# A helical minibinder against a Caloramator ferredoxin

A tyrosine stands on a helix of the target, a thioredoxin-like [2Fe-2S] ferredoxin from Caloramator. The site also takes in a neighbouring strand and the loops beside it. The binder is a helical protein of 85 residues.

Target sequence: MISVHICVGSSCHLKGSYQIMKIFQEIIKNKNLEEKIDLKASFCLGNCTKGVSIKVNNEIFGNINPENAKEKFDEYILKKVNNND

Starting binder: PSLAEIRRLVAEIFRLMREGRETDEELLERVLARVKSKRSAARAILEFQRLIEKEPVEVQLRVLKIMNLLVERFGITEEDFEAYQ

A model of the two together, with the target as the first chain:
């Protein structure tokens, strides 16, 4: 089980976080990954200046937005799922 | 509304979302009955953010949707959140 937390900041990226969470959830559903990925939102002390941050297990990745969400999912999350198979 | 009233409203909204009997529109109407200004809307969003991590993902998505609708309705900016904390 891979843990993915989408950081919901206190201010400027709230719309982005919502859209990214929806996009990630659709990818997980469409690829049948519900049993491999635990997707949640969490509050973090995040900086909202350049995009949304996510935490994949113990690693934090920044500069995520709705436009690059699918690419970042493939790079940071799906790669880990495939490597653990 | 006082901070205590906002906290009670937010707790009630989370409870109703977990029960699953009300639509997002009905829940938004409940919020808007108490939250009438940019200041109170920003404070409600901050309280939602504080508590969101403990909720199931399906509730988290519903809350994020409500929070984004409040941002849009009241025209809330990053500076507003900083001012109202």
């Amino acid at each position: 089980m891979i843990s993915v937390h989408i950081c919901v900041g206190s201010s400027c990226h709230l719309k982005g976080s919502y859209q990214i969470m929806k996009i990630f959830q659709e990818i997980i559903k469409n690829k049948n990954l519900e049993e491999k990925i635990d997707l949640k939102a969490s509050f973090c002390l995040g900086n909202c200046t350049k995009g949304v941050s996510i935490k994949v297990n113990n690693e934090i990745f920044g500069n995520i937005n709705p436009e690059n969400a699918k690419e970042k999912f493939d790079e940071y999350i799906l790669k880990k799922v495939n490597n653990n198979d | 509304p006082s901070l205590a009233e906002i906290r009670r409203l937010v707790a009630e909204i989370f409870r109703l979302m977990r029960e699953g009997r009300e639509t997002d529109e009905e829940l938004l109407e409940r919020v808007l009955a108490r939250v009438k200004s940019k200041r109170s809307a920003a404070r409600a969003i901050l309280e939602f953010q504080r508590l969101i991590e403990k909720e199931p993902v399906e509730v988290q998505l519903r809350v994020l949707k409500i929070m984004n609708l409040l941002v849009e309705r009241f025209g809330i900016t990053e500076e507003d959140f900083e001012a109202y904390q």

Every structure and every shift in binding described here comes from a computer prediction, with nothing measured at the bench. Each mutant is built on the current lead and compared with it, beginning with the starting binder. Changes always refer to binder residues.

## Helices 3 and 4 across the site

The first mutant combines Q49W, E53Y and L64P. On binder helix 3, Q49 rests against target S10 and F43, and E53 against S42. On helix 4, L64 packs on target V8 and Y18. By the model, this mutant is far less likely to bind. No reliable pose emerges. Proline probably disrupts helix 4, though the two bulky aromatics may also crowd the site.

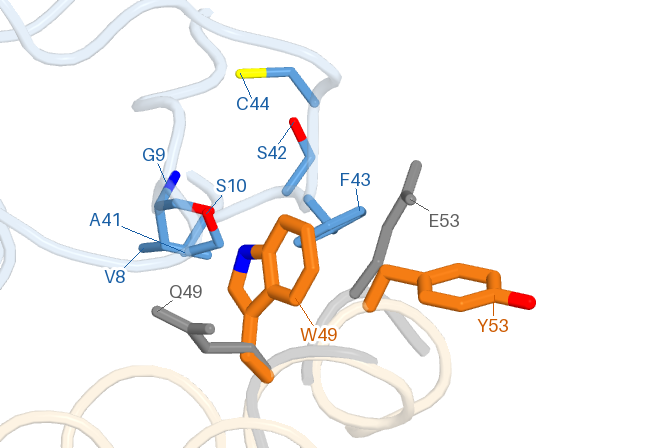
Q49W and E53Y laid onto the earlier pose near target S10, S42 and F43, with old side chains gray, new ones orange and target residues blue. In every panel, a dashed line is a polar contact in that particular model; some don't hold up in repeat predictions, and the text doesn't count them.

Next come E53R, N68G and E78K. E53 lies on target S42, N68 packs on L14 and K15 and hydrogen-bonds to their backbone, and E78 on helix 5 touches S11 and C12. The mutant is about as likely to bind, by the model. R53 still reaches S42, while G68 and K78 only graze the target. New contacts may compensate, including a salt bridge from binder E72 to target K15.

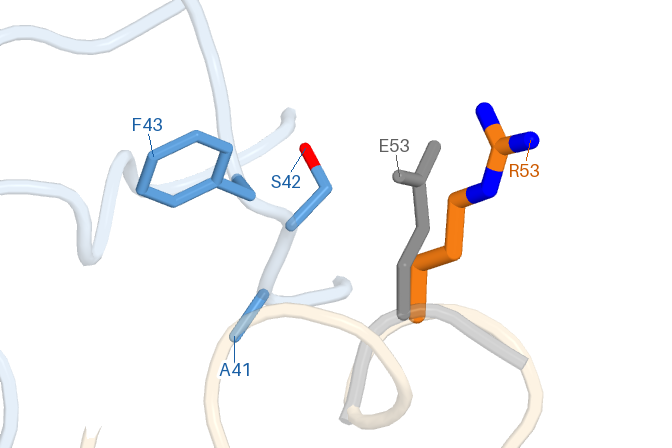
E53R beside target A41, S42 and F43.

L46V, E53K and K65M alter a residue that brushes target S10, the contact with S42, and a lysine lying against Y18. The model finds this mutant less likely to bind and cannot place it with confidence. Since a mutant with arginine at 53 holds level, positive charge there seems an incomplete explanation, and the cause stays open.

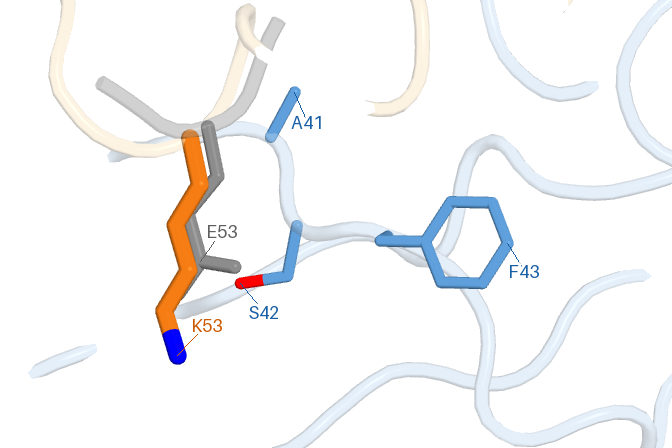
E53K near target A41, S42 and F43.

In the mutant with Q49M, N68S and F81L, the outgoing residues touch target S10 and F43, L14 and K15, and S11, respectively. Its predicted likelihood of binding is essentially unchanged. M49 packs on target G9 and L14, S68 keeps the packing but not the hydrogen bonds of N68, and L81 stays on S11. Binder E78 gains hydrogen bonds with S10 and S11, perhaps offsetting that loss.

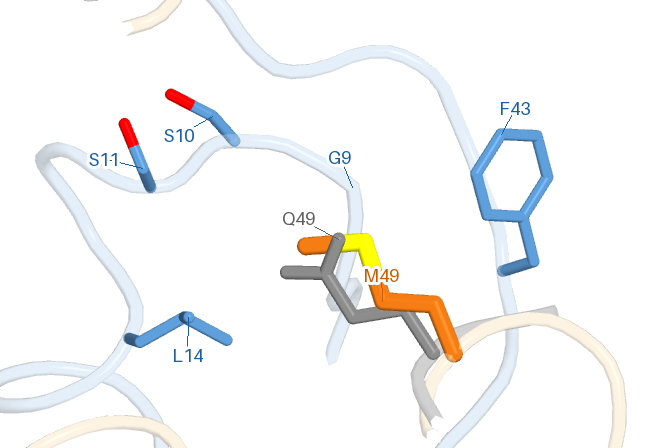
Q49M among target G9, S10, S11, L14 and F43.

## Helix 4 and its neighbours

L64E, M67S and N68S all fall on helix 4, where the original residues cover target V8, Y18, L14 and K15. This mutant is less likely to bind, by the model. E64 remains against V8 and Y18, but neither serine holds a steady contact. Binder V57 leaves target M21 and L61 leaves Y18, although helix 3 gains hydrogen bonds. A carboxylate on a nonpolar patch and the loss of methionine's reach are both plausible costs.

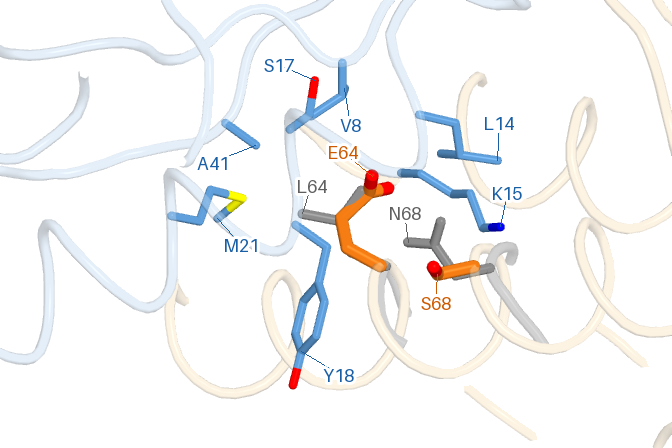
L64E and N68S facing target V8, L14, K15 and Y18.

Another mutant carries Q60M, L64V and E78W. Binder Q60 packs on target A41 and hydrogen-bonds to its backbone, L64 sits on V8 and Y18, and E78 meets S11 and C12. The model makes it much less likely to bind, with no dependable pose. Methionine cannot replace the amide's hydrogen bond, and valine is shorter than leucine and less suited to a helix. Either could matter, as could the large tryptophan.

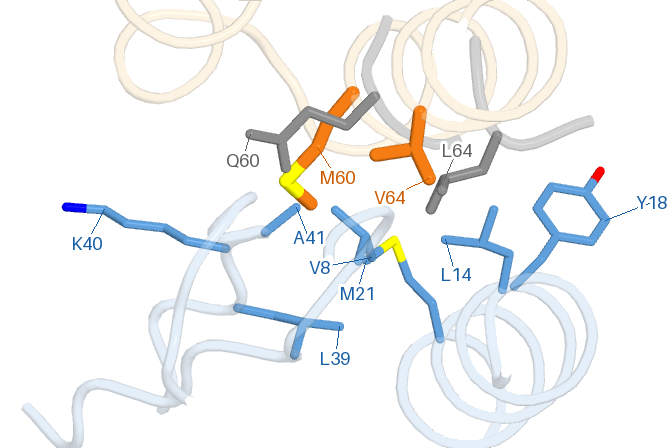
Q60M and L64V near target V8, Y18 and A41.

E53L, L61Q and E72Q follow. Binder E53 touches target S42, L61 packs against Y18 and M21, and E72 just reaches K15. Binding becomes far less likely in the model, and the pose is uncertain. The changes put a nonpolar group beside a serine and a polar one on a greasy surface, so there may be a mismatch at both places.

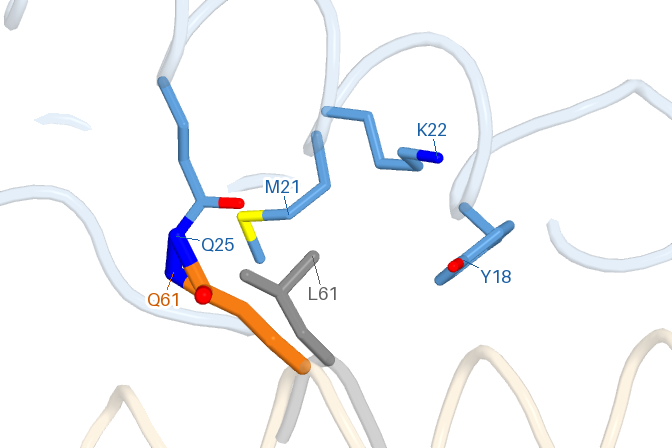
L61Q beside target Y18, M21, K22 and Q25.

Q60M, L61Y and F81L together replace the binder's contacts with target A41, with Y18 and M21, and with S11. This mutant is much less likely to bind, by the model, which settles on no clear arrangement. F81L has already appeared in a mutant that held level, so suspicion falls on the missing Q60 hydrogen bond or on tyrosine's bulk at 61.

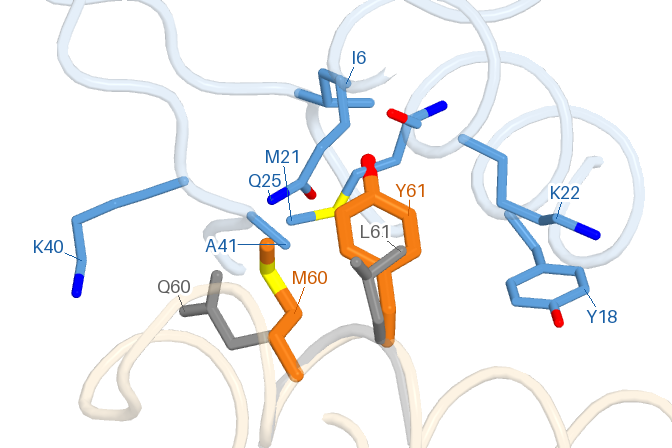
L61Y and Q60M laid onto the earlier pose near target Y18, M21 and A41.

## Around target S10, H13 and L14

The next mutant joins Q49M, E58S and N68T. Q49 lies on target S10 and F43, E58 has no steady partner, and N68 hydrogen-bonds to the backbone of L14 and K15. By the model, it is more likely to bind, and it becomes the current lead with all three changes.

M49 spreads over target G9, S10, H13 and F43. T68 packs on Y18 and its backbone hydrogen-bonds to H13, while S58 makes no lasting contact. Binder M67 moves from L14 to H13, V71 meets L14, and E53 hydrogen-bonds to S42. Flexible methionine seems to suit this uneven surface, but the earlier Q49M mutant brought no gain, so the benefit may depend on the combination.

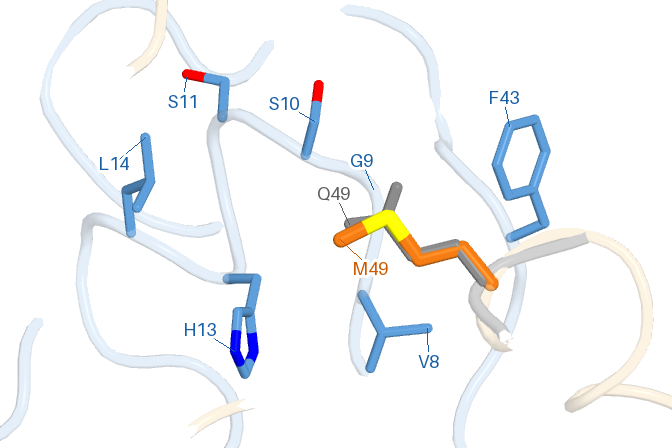
Q49M with target G9, S10, H13 and F43.

E53D, M67Y and F81Y are made on this new lead. Here E53 packs on and hydrogen-bonds to target S42 and F43, M67 rests on H13, and F81 covers S10 and L14. The mutant is far less likely to bind, according to the model. The shorter D53 loses the bond to S42, and M49 loses H13. Yet both tyrosines keep the old packing, and Y67 adds a hydrogen bond to the V8 backbone, so the contacts explain little of so large a drop.

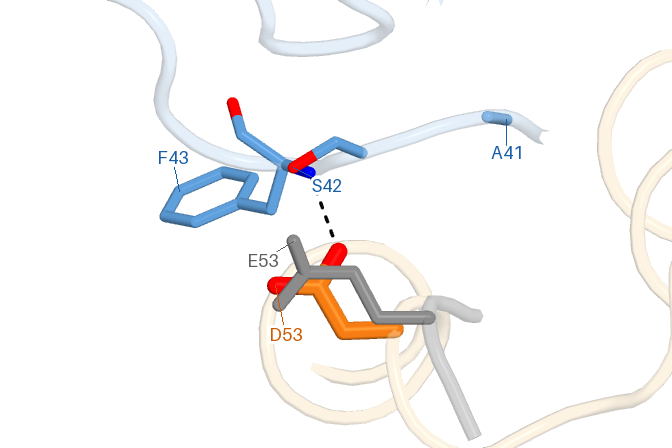
E53D next to target A41, S42 and F43.

F48M, V71T and T77H change a helix 3 residue with no steady contact, a helix 4 valine against target L14, and a loop residue that skims L14. The model rates this mutant more likely to bind, and all three changes pass into the current lead. T71 hydrogen-bonds to target H13, and binder E78 now packs on L14. M48 and H77 engage the target no more than their predecessors. Threonine offers a hydroxyl in a valine-sized side chain, a plausible source of the gain, though it is not tested alone.

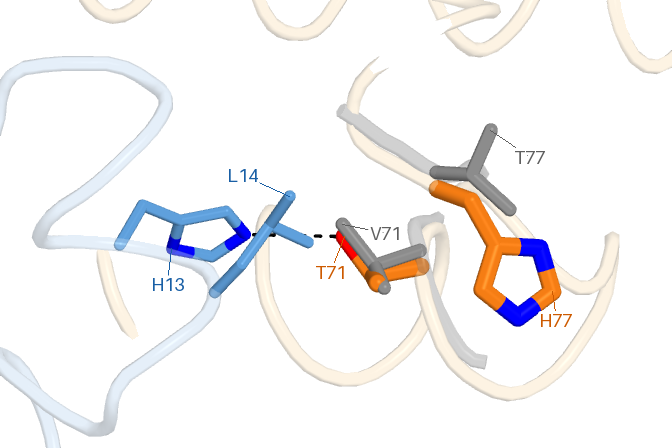
V71T and T77H by target H13 and L14.

## The rim of the interface

R43Q, I45A and L51G lie on helix 3, where I45 lightly touches target H13 and the other two have no steady contact. This mutant is less likely to bind, by the model. None of the new residues holds the target, and binder E78 loses L14 while I52 gains V8. Trimming two hydrophobic side chains, one to glycine, may weaken the helix that presents M49.

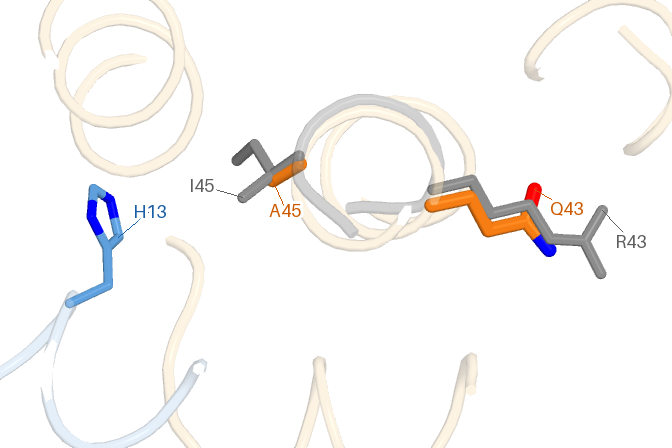
I45A and R43Q with target H13.

With E22I, E47A and V57L, two binder glutamates without steady partners are replaced, along with a valine that grazes target M21, Q25 and L39. The model sees binding as neither more nor less likely, so the current lead stays. I22 and A47 remain unengaged, L57 packs on L39, and L64 gains M21. There seems to be room for leucine here, without an evident benefit.

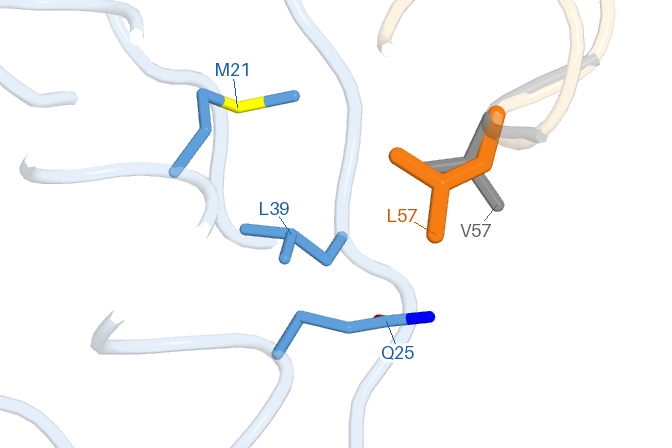
V57L among target M21, Q25 and L39.

## From the S10 region to the target strand

M49D, E53M and E78R replace the methionine lying across target G9, S10, H13 and F43, the glutamate on S42, and the glutamate on S11 and L14. The mutant is far less likely to bind, by the model, and has no trustworthy pose. Short, charged aspartate is probably a poor substitute for methionine's broad packing, although the other changes may contribute.

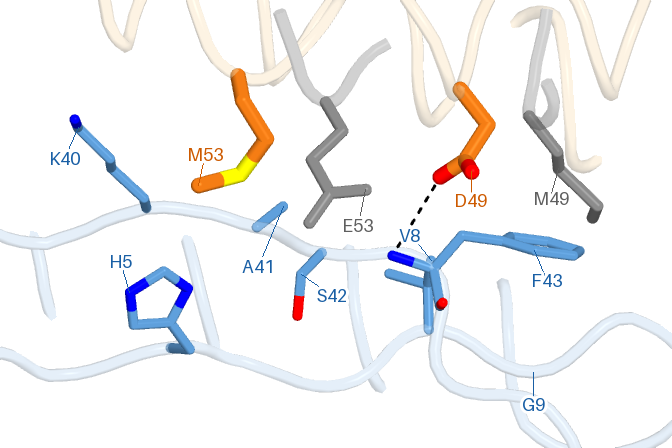
E53M and M49D near target G9, S42 and F43.

R50H, V57A and F81R come next. R50 has no steady contact, V57 skims target M21, Q25 and L39, and F81 packs on S10, H13 and L14. In the model, binding is much less likely. H50 stays unengaged and A57 touches only lightly, while R81 trades the ring's packing for a hydrogen bond to S11. Despite new contacts elsewhere, binder M49 and M67 both lose H13 and T68 loses Y18. The phenyl ring may help hold this cluster together.

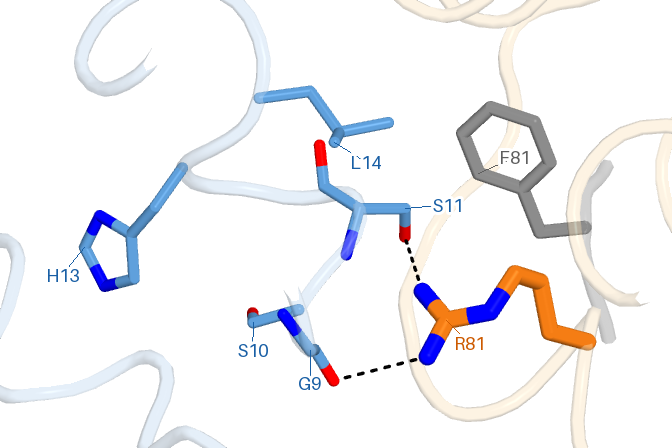
F81R beside target S10, S11, H13 and L14.

R50H, V57S and L64K alter the same two peripheral residues and the leucine on target V8 and Y18. By the model, this mutant is far less likely to bind, and its placement is unresolved. Lysine would bring a charge onto a nonpolar patch. However, this mutant and the previous one share R50H and a smaller residue at 57, so those changes cannot be cleared.

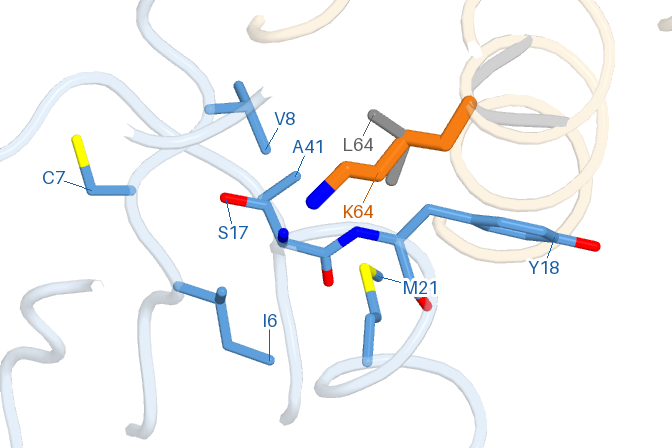
L64K laid onto the earlier pose near target V8, Y18 and M21.

## What the target asks of a binder

The best design carries F48M, Q49M, E58S, N68T, V71T and T77H. By the model, it is far more likely to bind than the starting binder, and its interface is predicted with confidence.

Final binder: PSLAEIRRLVAEIFRLMREGRETDEELLERVLARVKSKRSAARAILEMMRLIEKEPVSVQLRVLKIMTLLTERFGIHEEDFEAYQ

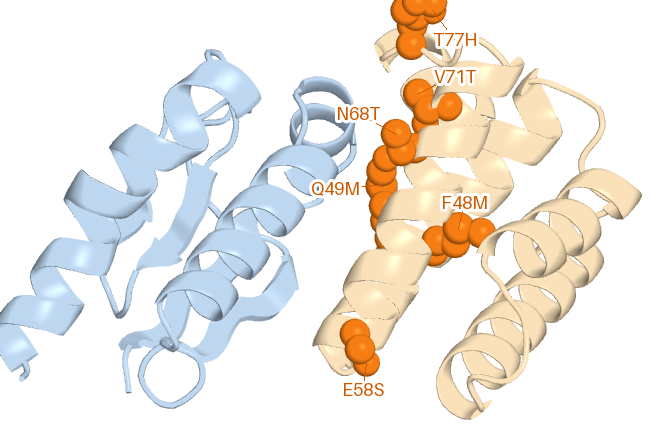
The whole final complex, with the target pale blue, the binder pale orange and side chains that differ from the start as orange spheres.

Because changes always come in groups, preferences at single positions are inferences. The predictions favor leucines on helix 4, with L64 against target V8 and Y18 and L61 against M21 and Q25. Every mutant that replaces either fares worse. K65 and T68 also pack on Y18, and Q60 supplies an amide for the backbone of A41.

Around target H13, the favored arrangement is flexible methionine at 49 and 67, phenylalanine at 81, and a small hydrogen-bonding threonine at 71. Binder E53 lies on target S42 and E78 on S11 and L14, although one mutant with arginine at 53 and lysine at 78 holds level. Position 57 accepts valine or leucine.

The predictions argue against proline or charge at 64, a short acid at 49, losing the amide at 60, and trading the packing at 81 for a polar contact. They also caution against stripping hydrophobic side chains from helix 3, even those that hardly meet the target.